Scientist: The target is profilin from an unclassified Pseudogymnoascus.

Target sequence: MSYVDTSLINSGTVDEAAIFSLKGDKVLASSTGFMVSFTERAEILEIFSDKGTGPNVIRARNNGFSVAGTSYYAVRANARSLYGQSTCAAELLDSSHRDQKDDEGVVIIKTTQAIIIAHYSAGSGLHQAARCIEQLGDHLIDAGF

Starting minibinder: DEDFFDEVYEELPPPTREPFRFLLEKLREEEEEIRRNGGSEEEIRQFRGFLYLAMATLKAIASQ

In silico complex, binder last:
């Protein structure tokens, strides 16, 4: 069993994950069956290149972006982090319900040497997944990764 | 399973061991803090899950 699959079993929050190169040209590791295509990785990189304020981020907020064949609407984006929820655009404005654990989503971070995509199920919630994955990112970056 | 963090260290690619050793010591202290604050076995398991993801990341980077 891969380290990615083992992490998911033990985490209880993240149920699928993938790691790809900073250039987006290579999937370095992934949980079983979590296939993030080249086109999807390229879109994620375009969103990161906006550094939180640009046409790709606006498009991702309004129209969504794809990960492993599922669409997510961007709810937070900066040079390092991209959070997506499957909630439709009309519900994105209701921020009081954003972390109700009724919605699946993704937390994507860029470290010094890799990009990590973590998926959470409807029972887990964006806030808990984001806190854990951002902390992982801090640890990796502090160690030079 | 007696010393989980030593087992993690031994699984790391050699170039990543020294930088990650400092991180592992810090993570061991964080786990101990969770236990002192009354953390459950489930909370400990969740914490260790993210360590395995860090290991997967390091192994993936080392294989580039």
């Amino acid at each position: 069993m891969s380290y990615v699959d083992t992490s998911l079993i033990n985490s209880g929050t993240v149920d699928e994950a993938a790691i790809f190169s900073l250039k987006g040209d290579k999937v370095l590791a992934s949980s079983t069956g979590f296939m993030v295509s080249f086109t999807e990785r390229a879109e994620i990189l375009e969103i990161f290149s906006d550094k939180g304020t640009g046409p790709n981020v606006i498009r991702a907020r309004n129209n969504g972006f794809s990960v492993a064949g599922t669409s997510y609407y961007a709810v937070r984006a900066n040079a390092r982090s991209l959070y997506g929820q499957s909630t439709c655009a009309a519900e994105l404005l209701d921020s009081s319900h954003r972390d109700q654990k009724d919605d699946e989503g993704v937390v994507i971070i860029k470290t010094t040497q890799a990009i990590i995509i973590a998926h959470y199920s409807a029972g887990s919630g964006l806030h808990q997944a984001a806190r854990c994955i951002e902390q992982l990112g801090d640890h990796l970056i502090d160690a030079g990764f | 399973d007696e010393d989980f963090f030593d087992e993690v260290y031994e699984e790391l690619p050699p170039p990543t061991r020294e930088p990650f050793r400092f991180l592992l010591e810090k993570l061991r202290e964080e786990e101990e803090e969770i236990r002192r604050n009354g953390g459950s076995e489930e909370e400990i398991r969740q914490f260790r899950g993210f360590l395995y993801l860090a290991m997967a990341t390091l192994k993936a980077i080392a294989s580039q």

All structures and binding effects here are computed predictions, not experimental findings.

Evaluate L23Y/L27K/F50S/A56N against the starting binder. Its Leu23 and Leu27 rest on target His139 and its Phe50 on target Cys132, while its Ala56 grazes target Val4 and Ile19.

Colleague: It probably underperforms the start, which remains the parent sequence. The binder shifts, and its Lys27 hydrogen-bonds to target Gln135, but its Ser50 hardly reaches Cys132. Losing that nonpolar cover may outweigh the new contacts.

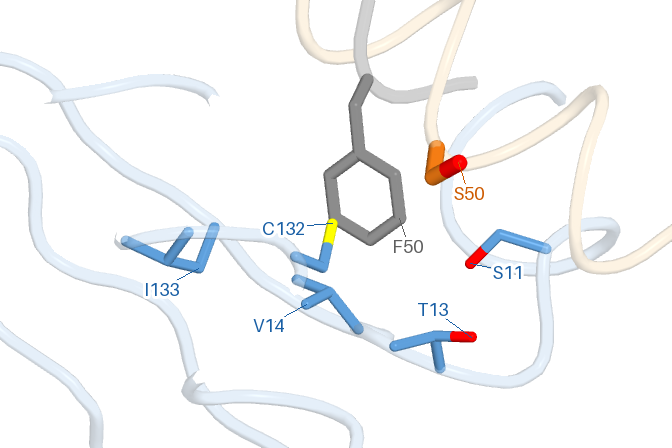
F50S, with the old side chain gray, the new one orange, and target residues including Ser11 and Cys132 blue. Each close-up shows one of several predicted models, with close polar atoms joined by dashes; a bond that most other predictions lack is treated as absent in the text.

Scientist: What's the verdict on Y52V/A54F/T57K/L58V? Binder Tyr52 and Ala54 only brush the target; Thr57 sits against target Ile19, Ile116 and Leu140, and Leu58 against target Leu140 and Phe145.

Colleague: Unfavourable, with much weaker predicted binding and no reliable pose. Lysine plausibly forces a long, charged side chain into a hydrophobic patch, though the other changes may contribute.

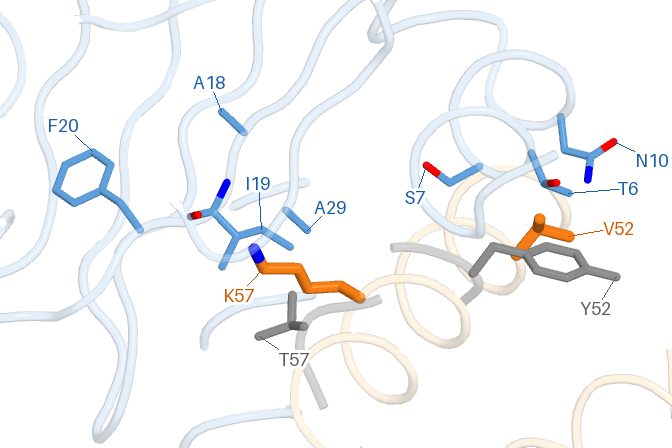
T57K/Y52V laid onto the earlier pose, near target Ser7, Asn10 and Ile19.

Scientist: Is E11D/K59N/I61M/Q64L favourable? Binder Glu11 and Lys59 have no steady contacts, Ile61 meets target Gln113, Ala114 and Phe145, and Gln64 meets target Leu28.

Colleague: No, it is predicted to be strongly unfavourable. No dependable pose emerges to explain why, but flexible methionine may fit less snugly than branched isoleucine.

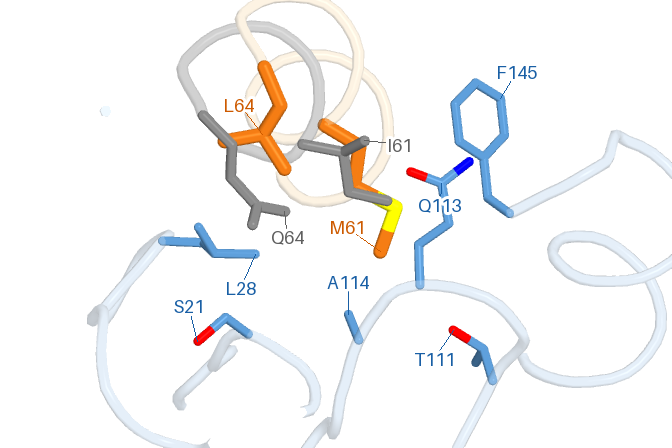
I61M/Q64L near target Leu28, Gln113, Ala114 and Phe145.

Scientist: How does L27M/E30P compare with the parent sequence? In binder helix 2, Leu27 leans on target His139 and Glu30 just reaches it.

Colleague: It probably does worse. Binder Met27 keeps the contact, while Pro30 makes none. Proline lacks the backbone hydrogen that helical bonding needs, so it may distort helix 2.

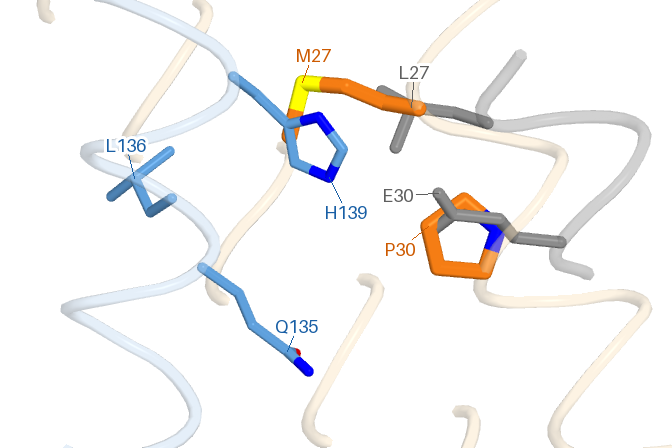
L27M/E30P beside target Gln135, Leu136 and His139.

Scientist: What's the verdict on F4M/F50I? Binder Phe4, in helix 1, has no steady contact, and Phe50, in helix 3, covers target Cys132.

Colleague: Favourable: predicted binding improves, making this the parent sequence. Binder Met4 stays clear, Ile50 still covers Cys132, and Gln46 gains a hydrogen bond to target Gln128. A smaller but still hydrophobic residue at 50 may seat the helix better.

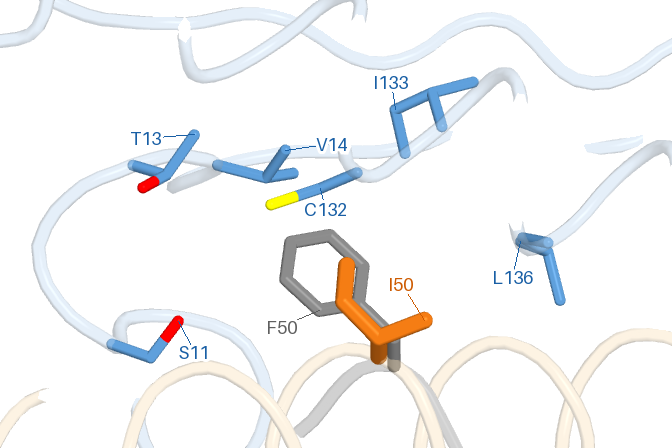
F50I among target Thr13, Cys132 and Leu136.

Scientist: Would T16G/R45M/L53K/T57G help? Binder Thr16 touches target Phe145, Arg45 skims target Ser11, Leu53 lies on target Ala17 and Leu136, and Thr57 occupies the hydrophobic patch.

Colleague: No, the prediction is far worse, with no trustworthy pose. Lysine probably buries a charge, while the glycines remove packing and may loosen their helices.

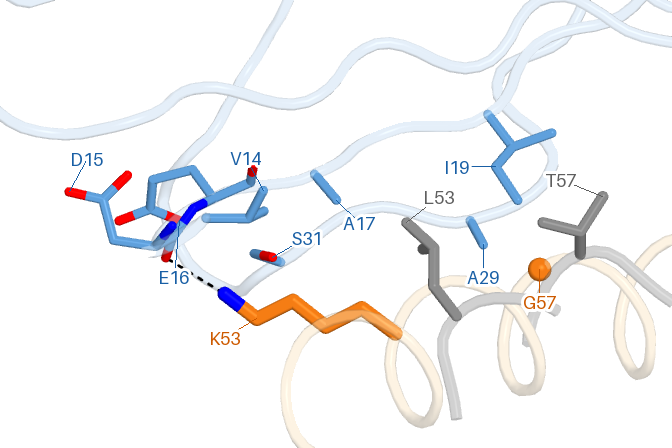
L53K/T57G near target Val14, Ala17 and Ile19.

Scientist: Evaluate P19A/R45I/A56Q/A60S. Binder Pro19, Arg45 and Ala56 make glancing contacts, while Ala60 nestles against target Ile19 and Leu28.

Colleague: It probably falls far short of the parent sequence, and its placement is uncertain. The two alanine sites may be too tight or too nonpolar for larger, polar replacements.

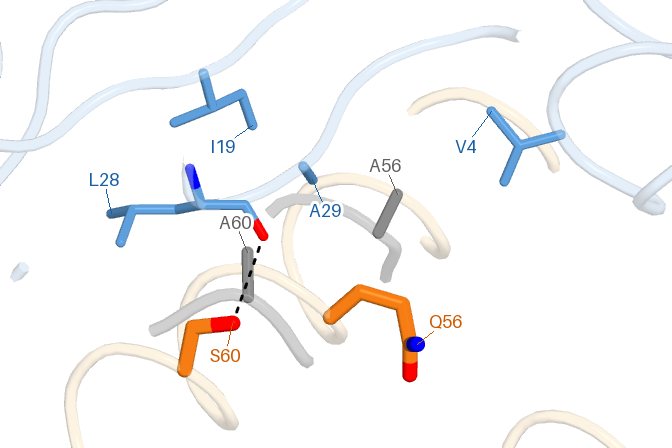
A60S/A56Q near target Val4, Ile19 and Leu28.

Scientist: What about Y52V/T57M/I61T/Q64I? Binder Tyr52 now hydrogen-bonds to the backbone of target Asp5 and touches target Leu8 and Ile9. Binder Thr57, Ile61 and Gln64 retain their original partners.

Colleague: Unfavourable, with far weaker binding expected and no settled pose. Methionine may crowd the hydrophobic patch, valine cannot reproduce tyrosine's hydrogen bond, and threonine offers less nonpolar surface at 61.

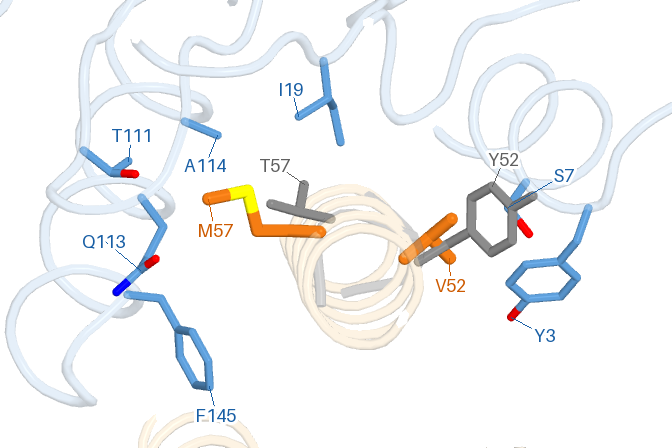
T57M/Y52V near target Tyr3, Ser7 and Ile19.

Scientist: Could you say whether P15E/I44V/Q46D/G49L is favourable? Binder Pro15 and Ile44 lack steady contacts, Gln46 hydrogen-bonds to target Thr13 and Gln128, and Gly49 grazes target Leu8, Ile9 and Ser11.

Colleague: Yes, it is predicted to be, and it becomes the parent sequence. Binder Asp46 keeps both bonds and touches target Cys132, while Leu49 reaches target Ile9, Thr13 and Val14. Leucine probably fills space that glycine leaves empty and steadies the helix, though its effect isn't isolated.

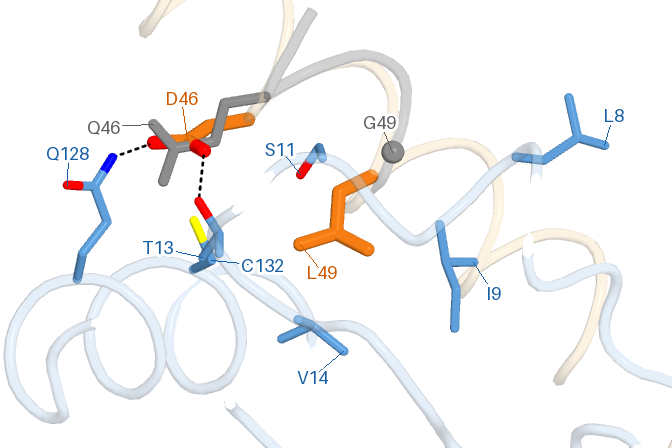
Q46D/G49L beside target Ile9, Thr13, Val14 and Gln128.

Scientist: How does L23F/E30Y/D46A/L58D compare? Binder Leu23 contacts target His139, Ala143 and Phe145, Glu30 now hydrogen-bonds to that histidine, Asp46 holds the bonds just described, and Leu58 touches target Phe145.

Colleague: It probably underperforms badly, and no convincing pose appears. Removing polar partners while placing a charge beside an aromatic ring could both be costly.

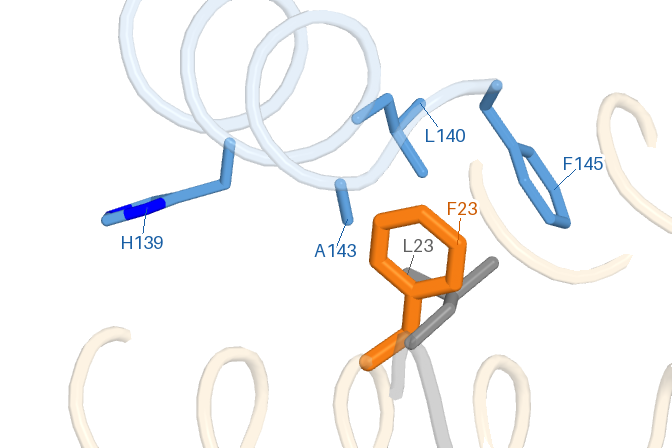
L23F near target His139, Leu140, Ala143 and Phe145.

Scientist: And the verdict on L23F/A60I? Binder Leu23 has those same contacts, and Ala60 rests on target Leu28.

Colleague: Strongly unfavourable for predicted binding, again without a reliable pose. Both changes add bulk, suggesting that at least one site has little spare room.

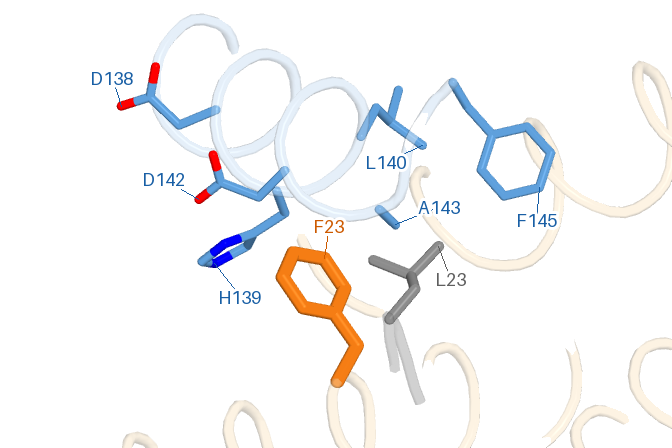
L23F beside target His139, Asp142, Ala143 and Phe145.

Scientist: Is T57V/L58V favourable? Binder Thr57 still faces target Ile19, Ile116 and Leu140, and Leu58 faces target Phe145.

Colleague: Yes, modelled binding improves, and both changes carry forward. The valines keep those contacts, and binder Leu23 now reaches target Leu140. Valine has threonine's shape with a methyl replacing the hydroxyl, which likely suits this oily patch, although position 58 may share the credit.

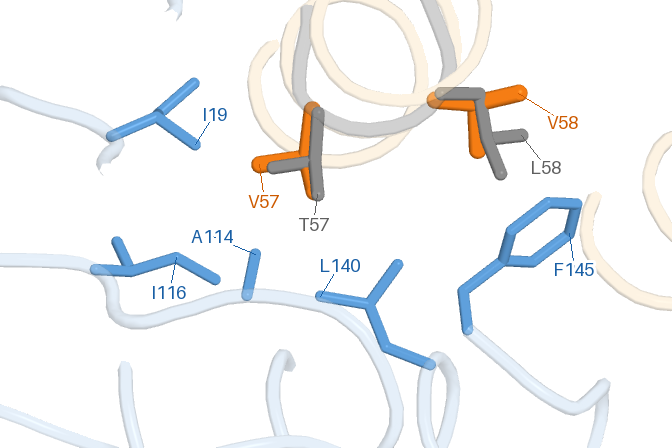
T57V/L58V against target Ile19, Ile116, Leu140 and Phe145.

Scientist: Evaluate E30P/D46N. Binder Glu30 hydrogen-bonds to target His139, while Asp46 bonds to target Thr13 and Gln128 and now forms a salt bridge with target Arg131.

Colleague: It probably underperforms the parent sequence. Binder Pro30 loses the histidine, and neutral Asn46 keeps target Thr13 but loses Gln128 and the salt bridge. Both variants with Pro30 fare worse, so the missing charge may be only part of the explanation.

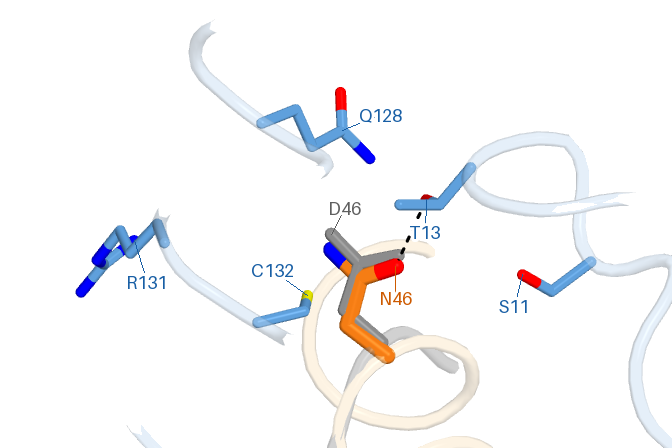
D46N near target Thr13, Gln128 and Arg131.

Scientist: What's the verdict on E42L/L49I/L53F/A56E? Binder Glu42 hydrogen-bonds to target Gln128, Leu49 covers target Ser11, Thr13 and Val14, Leu53 meets target Ser7 and Leu136, and Ala56 meets target Tyr3 and Val4.

Colleague: Unfavourable, with weaker predicted binding. Binder Phe53 reaches further, including to target Ile116 and Ile133, and Glu56 bonds to the backbone of target Tyr3. However, binder Leu42 loses contact, Ile49 retains only Ser11, and Asp46 loses its hydrogen bonds. Extra bulk mid-helix may pry that polar end away.

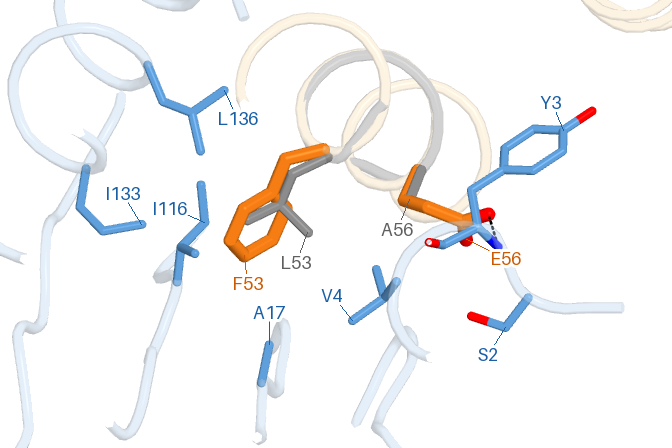
L53F/A56E among target Tyr3, Val4, Ile116 and Leu136.

Scientist: Would D6R/E7D help? In binder helix 1, Asp6 has no steady contact and Glu7 brushes target Tyr3.

Colleague: It is predicted to be about neutral, so the parent sequence stays. Binder Asp7 gains a hydrogen bond to Tyr3 while Asp46 loses its salt bridge, perhaps an even trade.

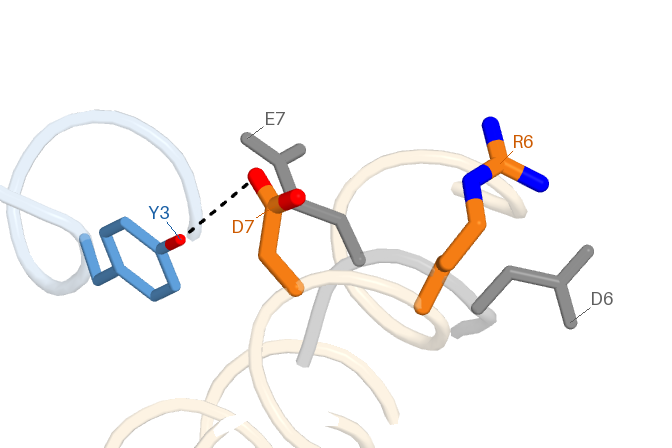
E7D/D6R near target Tyr3.

Scientist: Evaluate D6R/E11Q/T16N/E25R. Binder Asp6 and Glu25 lack steady contacts, Glu11 grazes target Tyr3, and Thr16 rests on target Phe145.

Colleague: It probably outperforms the parent sequence, and replaces it. Binder Asn16 still touches Phe145 and the others make no lasting contact, so the contacts don't explain the gain.

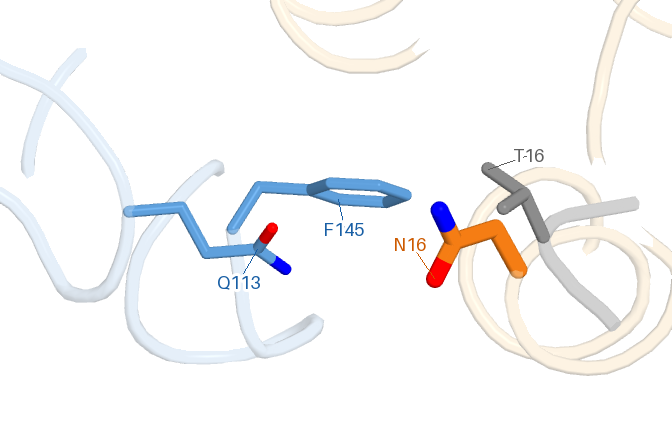
T16N beside target Gln113 and Phe145.

Scientist: Which design is best overall?

Colleague: That variant, which carries F4M/D6R/E11Q/P15E/T16N/E25R/I44V/Q46D/G49L/F50I/T57V/L58V. It has a confidently modelled interface and is predicted to bind far better than the start.

Final sequence: DEDMFREVYEQLPPENREPFRFLLRKLREEEEEIRRNGGSEEEVRDFRLILYLAMAVVKAIASQ

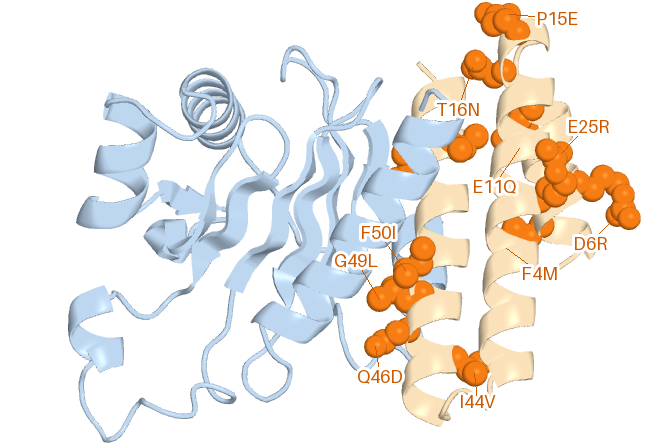
The final complex, with the target pale blue, the binder pale orange, and side chains that differ from the start as orange spheres.

Scientist: What does this target want from a binder?

Colleague: The predictions favour a closely fitted aliphatic face on binder helix 3. That means Leu49 against target Thr13 and Val14, Ile50 against target Cys132, Leu53 against target Leu136, and compact Val57 against target Ile19, Ile116 and Leu140, with small alanines at 56 and 60. Binder Leu23, Val58 and Ile61 gather around target Phe145, and Leu27 covers target His139.

At the rim, they favour acidic side chains: binder Asp46 for target Thr13, Gln128 and Arg131, binder Glu42 for target Gln128, and binder Glu30 for target His139.

Because the changes come in groups, individual preferences remain inferences. Still, the predictions argue against charges at binder positions 53, 57 and 58, extra bulk at 23, 53, 56, 57 and 60, and proline at 30. Additional hydrophobic contact appears not to pay when it costs the hydrogen bonds at the rim.